Q: What chemical problem does this site on a cyanobacterial fasciclin domain-containing protein pose?

A: It mixes nonpolar side chains with acidic ones and exposed backbone, so a binder must cover greasy surface without stranding polar groups away from water. All structures and binding outcomes here are computed, not measured.

Q: Here is the target: MKNRFFSLKLIALASVCGLGMSTSGFAKSAIAAEPINVNTNHAATLAQATGDIVEVASDNPDFSTLVEAVQAAELVSTLQGPGPFTVFAPTNDAFDELPDGVLDALLMPENQDLLVDVLTYHVVPGEVMSGDLSTGGVETLNGGVAVAVSPEGVVVNNASVIQADVPASNGVIHAINRVLIPVGLVDELEARSAQPVPGLW

And here is the starting 80-residue minibinder, our first parent sequence: DHYLERELAEFVEKLREQEEEEFMAILEILAEEDFTERELKIMMRKAREFLHENRGDKKIIAHMMLFMAFAQQMLDALNQ

A model of the two together, with the target as the first chain:
Amino acid sequence: MKNRFFSLKLIALASVCGLGMSTSGFAKSAIAAEPINVNTNHAATLAQATGDIVEVASDNPDFSTLVEAVQAAELVSTLQGPGPFTVFAPTNDAFDELPDGVLDALLMPENQDLLVDVLTYHVVPGEVMSGDLSTGGVETLNGGVAVAVSPEGVVVNNASVIQADVPASNGVIHAINRVLIPVGLVDELEARSAQPVPGLW
Amino acid sequence: DHYLERELAEFVEKLREQEEEEFMAILEILAEEDFTERELKIMMRKAREFLHENRGDKKIIAHMMLFMAFAQQMLDALNQ
Repeated sequence: MKNRFFSLKLIALASVCGLGMSTSGFAKSAIAAEPINVNTNHAATLAQATGDIVEVASDNPDFSTLVEAVQAAELVSTLQGPGPFTVFAPTNDAFDELPDGVLDALLMPENQDLLVDVLTYHVVPGEVMSGDLSTGGVETLNGGVAVAVSPEGVVVNNASVIQADVPASNGVIHAINRVLIPVGLVDELEARSAQPVPGLW
Repeated sequence: DHYLERELAEFVEKLREQEEEEFMAILEILAEEDFTERELKIMMRKAREFLHENRGDKKIIAHMMLFMAFAQQMLDALNQ
């Protein structure tokens, strides 16, 4: 009963937008209006955030490997979108903790889909500050991670948050000291490669 | 409910085919709809599944990531 009404409403809305009709937040001043980020007011960002998630990460040399991975996965423009997103951002030292060959394999063009799996496992939809985290499961764009909150800090799966609440115009970054690896990823890399992945077995 | 999940899945699938400008306009229209928490969670789960199944398609990836962020904002507003 309610499903039938809901279905018709969803289809009608999608169809109307396909015809280019919009009235509320879109019709005000036509397409020529300035792009609007997560906030609708530029003045609100002057003192707090110096750019979106990708810009903030690019300006910090400790995230240069993460930025390379985001570029290889072709996720730059998406992560610069309105979000908001929360990113558990591995530092370069975190990437160095991966077994030899894993990062190189993920960066190969034939493994771009696996690289997307890894990167989306680091992204939580919404703006989740460290104070909003509680011990339990958190859903990323690619499944759940286990969060443990204690007086000593925040741990995500096997990674410690080493710098929390780094602001960006479209979200928040939490620097972590290990790369979050989805279950089964290493097995899939090995299945695609003629060579075993060293160190992960 | 299988009917509700099927209809929400069809909607999420239709979003993948839109161009970026049309996709964003659809999201703005959806912001004015009174979705329940259950409906939003179903759509987010379907979007996550669809992203994973199509992670070789950058348009689908982008649309599903942006949709899930948008749906989370709607969930947060319901919990205000």

Is Q73->R in the binder a good or bad idea for binding?

A: Neither, really; predicted binding holds about steady. Q73, in helix 4, rests against target P84. Arginine keeps that contact and adds a hydrogen bond to the backbone of target G83, but the pose shifts and helix 1 loses some contacts, perhaps offsetting the gain. The parent sequence stays.

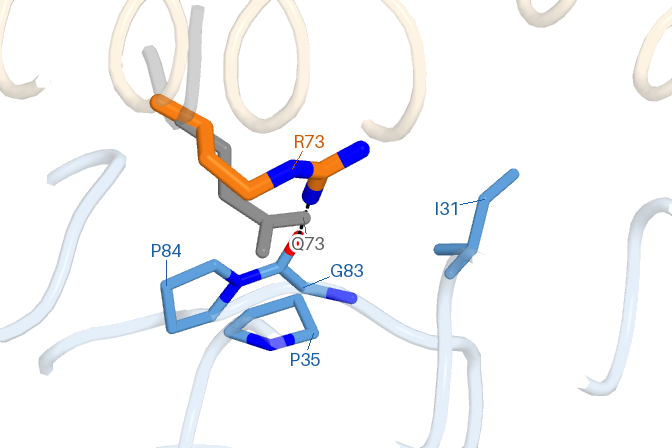
Q73->R near target G83 and P84, with the old side chain gray, the new one orange and target residues blue. Here and below, any dashes link polar atoms that lie close in one sampled model; the discussion ignores those that don't recur across predictions.

Q: What is the net effect of L66->F?

A: A net gain in predicted binding. Leucine in helix 4 touches target P82 and F85; phenylalanine keeps both and also reaches T78 and G81. The broad ring probably covers this patch more fully. This candidate becomes the parent sequence.

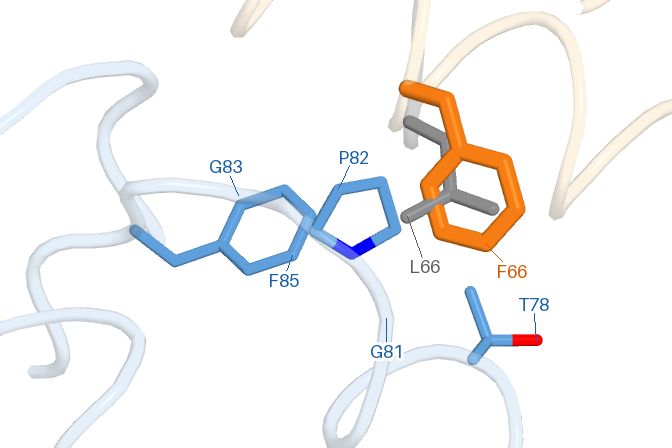
L66->F with target T78, G81, P82 and F85.

Q: True or false: M64->Y favors binding.

A: False; it is predicted to disfavor binding strongly. M64, in helix 4, has no stable partner. Tyrosine lies against target L141 and hydrogen-bonds to its backbone, but binder R48 loses its hold on target T140 and L141, and binder M44 leaves target P125. The new contact may displace more useful ones, and the candidate is dropped.

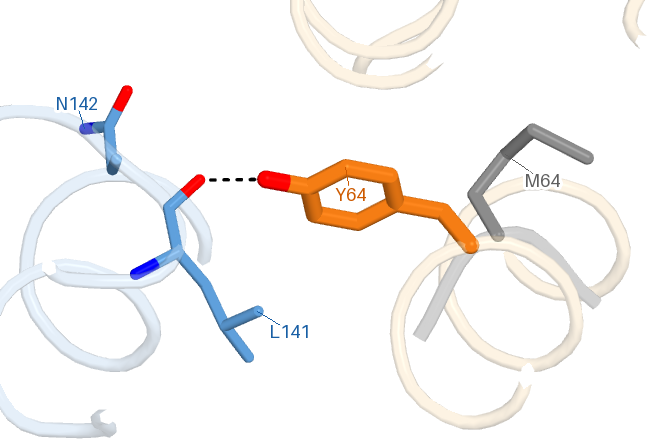
M64->Y beside target L141 and N142.

Q: Suppose I introduce M65->K. What happens?

A: Predicted binding decreases sharply, and no reliable pose emerges. Methionine in helix 4 nestles among target T78, L79, F85 and L141. Lysine is similarly long, but burying its charge in that largely nonpolar pocket is probably costly. M65 stays.

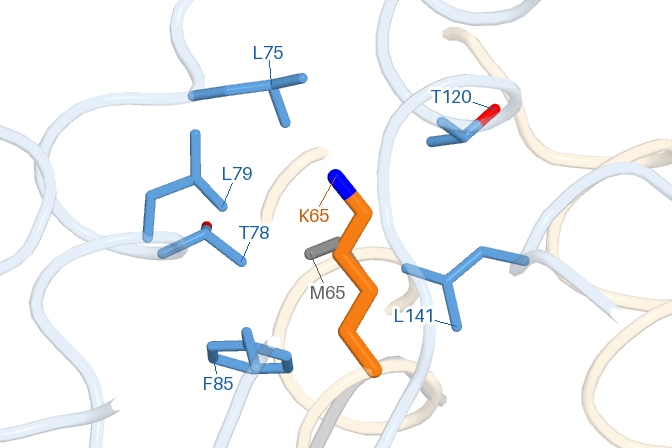
M65->K laid onto the parent sequence's pose, among target T78, L79, F85 and L141.

Q: Up, down or flat for R55->N?

A: About flat, by prediction. This loop arginine forms salt bridges with target D113 and D117. Asparagine gives those up, but still touches D113 and V116, keeps a hydrogen bond to the D113 backbone and makes one to D117. Neutral hydrogen bonding seems an adequate substitute, though the parent sequence keeps arginine.

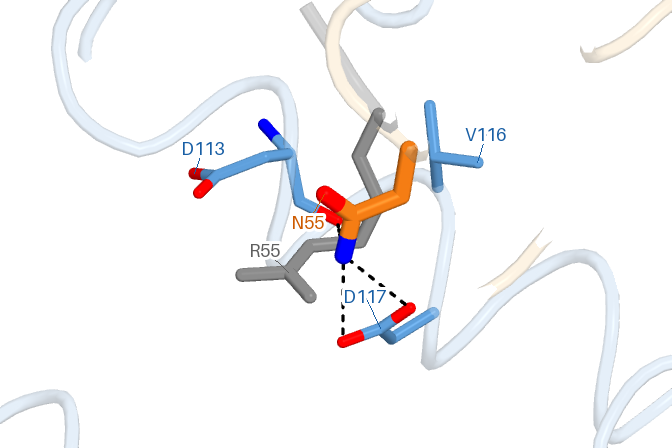
R55->N with target D113, V116 and D117.

Q: Is E28->G a help, a hindrance or neither?

A: Neither, in the model. Glutamate in helix 2 leans on target F26, and glycine loses that contact. Binder R55 also loses its hydrogen bond to the target D113 backbone. Neither interaction seems essential, and the replacement is not kept.

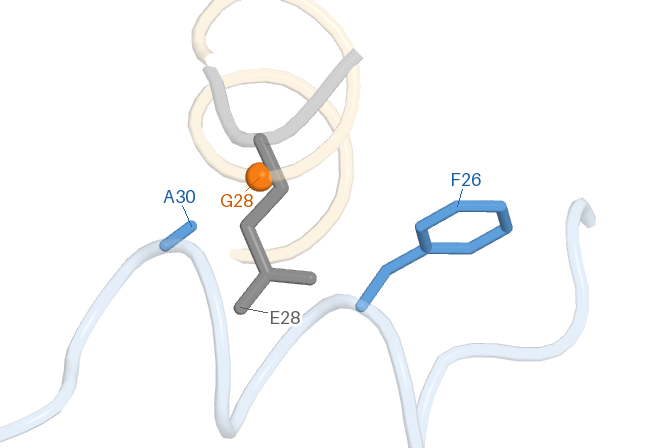
E28->G near target F26 and A30.

Q: Good idea or bad idea: Q72->L?

A: Bad idea; predicted binding drops steeply. Glutamine in helix 4 lies against target P125 and G126, whereas the leucine candidate has no trustworthy pose. A branched, nonpolar side chain may suit that exposed backbone poorly, but without a pose this is conjecture. Q72 stays.

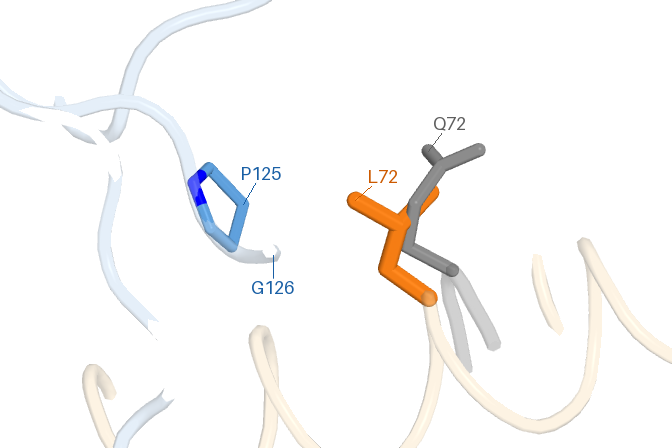
Q72->L near target P125 and G126.

Q: What is the net effect of E33->R + R48->A?

A: A net loss in predicted binding. Loop residue E33 only grazes target R4, and its replacement finds no lasting partner. R48, in helix 3, forms a salt bridge with target E139, hydrogen-bonds to the T140 backbone and lies against L141 and N142; alanine merely brushes L141. Losing that network is the likelier cause, though the pair does not separate the effects. Neither is kept.

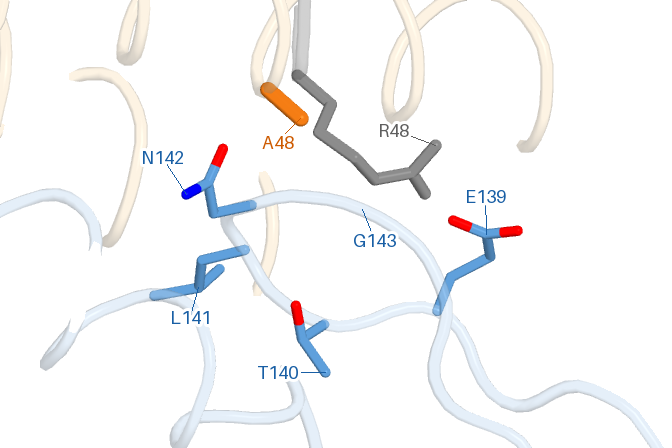
R48->A with target E139, T140, L141 and N142.

Q: True or false: F35->D favors binding.

A: False; the prediction is weaker binding. This loop phenylalanine touches target L8, while aspartate makes no consistent contact. Trading a greasy ring for a charge plausibly forfeits useful nonpolar burial. F35 stays.

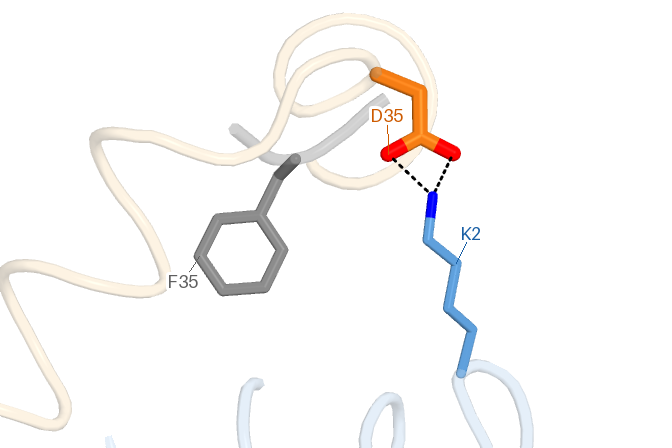
F35->D near target K2, with the old binder laid onto the new pose.

Q: What happens if I introduce E22->D?

A: Predicted binding stays about put. Neither acid engages the target steadily from this spot in helix 2, so shortening the side chain while keeping its charge seems to matter little. The parent sequence is unchanged.

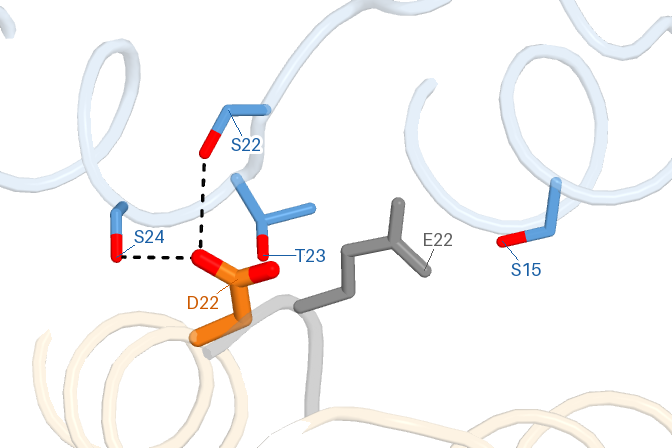
E22->D near target S15, S22, T23 and S24.

Q: Up, down or flat for I29->E + M64->Y?

A: Up, by prediction. In the parent sequence, neither I29 in helix 2 nor M64 has a stable partner. Now E29 just brushes target L13, and Y64 no longer settles on target L141. Since M64->Y alone fares far worse, I29->E makes the difference in this pairing, perhaps by shifting the pose; its faint contact explains little, and it is untested alone. Both replacements enter the parent sequence.

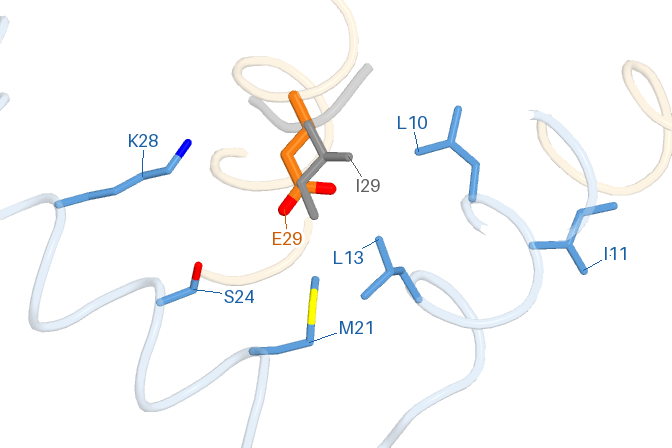
I29->E near target L10, I11 and L13.

Q: What is your verdict on H52->K: help, hindrance or neither?

A: A major hindrance, as modelled. Histidine in helix 3 hydrogen-bonds to target D117, but lysine finds no steady partner despite its positive charge. Binder Y64 moves onto target L141, while binder R48 and M44 lose contact with L141 and P125, respectively. The ring's geometry may matter more than charge here. H52 stays.

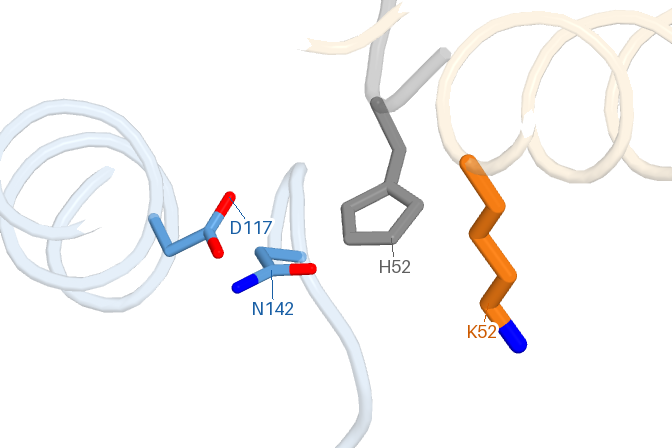
H52->K near target D117 and N142.

Q: Is I61->V a good or bad idea?

A: Good idea; predicted affinity rises. Both side chains touch target V116 from helix 4, so the contacts do not explain the gain. Being one carbon smaller may let the helix seat more comfortably. This candidate becomes the parent sequence.

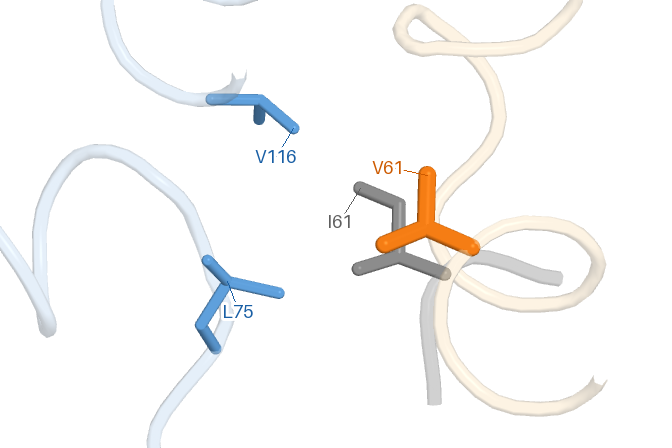
I61->V with target L75 and V116.

Q: What is the net effect of A69->M?

A: A net loss in computed binding. Alanine in helix 4 sits against target G83 and F85. Methionine keeps F85 and reaches P125 and L141, but binder M65 loses target L79 and F85, and binder F66 also loses F85. The bulk probably props the helix away from its pocket. A69 stays.

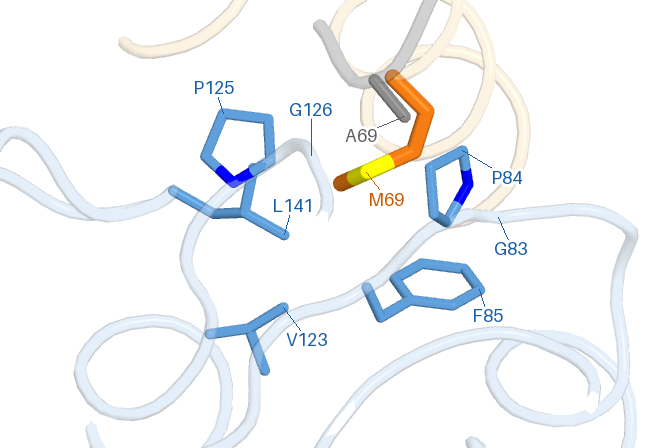
A69->M among target G83, F85, P125 and L141.

Q: True or false: Q18->G favors binding.

A: False; predicted binding falls greatly. This loop glutamine only skims target A14, and glycine has no stable contact, too small a local change to explain the result. Farther off, binder H52 loses its bond to target D117, R55 leaves target V116, and Y64 takes up target L141 as R48 lets go. Glycine's flexibility may unsettle the pose. Q18 stays.

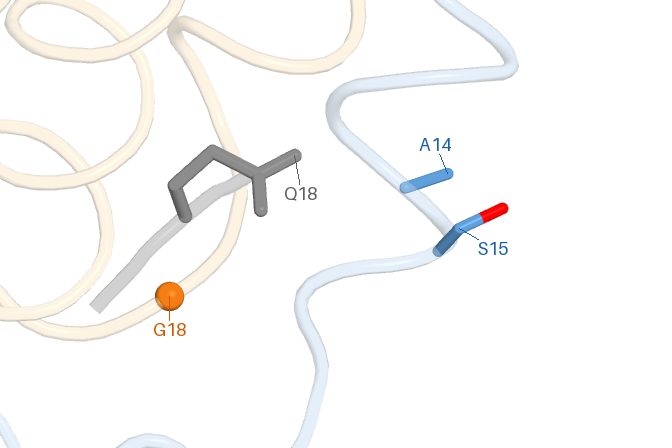
Q18->G near target A14 and S15.

Q: Which design comes out best overall?

A: The one carrying I29->E + I61->V + M64->Y + L66->F, predicted to bind far better than the start, with a confidently modelled interface: DHYLERELAEFVEKLREQEEEEFMAILEELAEEDFTERELKIMMRKAREFLHENRGDKKIVAHYMFFMAFAQQMLDALNQ

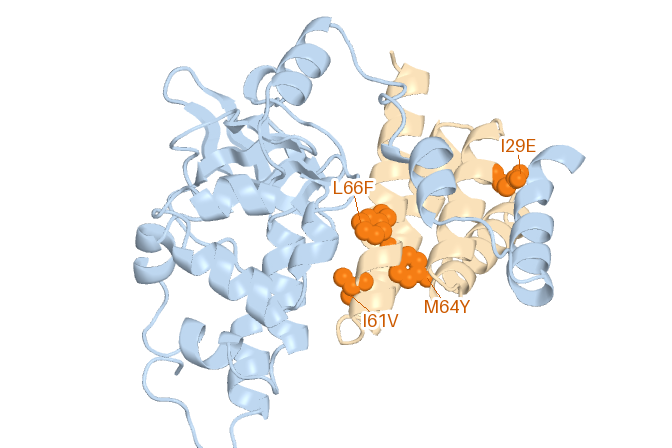
The whole final complex, target pale blue and binder pale orange, with side chains that differ from the start as orange spheres.

Q: So what does this target want from a binder?

A: The predictions favor a closely fitted nonpolar face on helix 4: methionine at 65 among target T78, L79, F85 and L141, an aromatic ring at 66 over P82 and F85, compact valine at 61 against V116, and small alanine at 69. Beside that face, they prefer glutamine to leucine at 72, against target P125 and G126.

At the acidic rim, they favor histidine at binder 52 for target D117 and probably arginine at 48 for E139. Position 55 accepts either arginine or a neutral hydrogen-bond donor, and the replacements at 22, 28 and 73 matter little.

They disfavor positive charge at 65, bulk at 69, lysine at 52, aspartate at 35 and glycine at 18. Tyrosine at 64 needs care: whenever it settles on target L141, binder R48 loses that contact and predicted binding falls sharply. Here, an added contact is worth judging by what it displaces.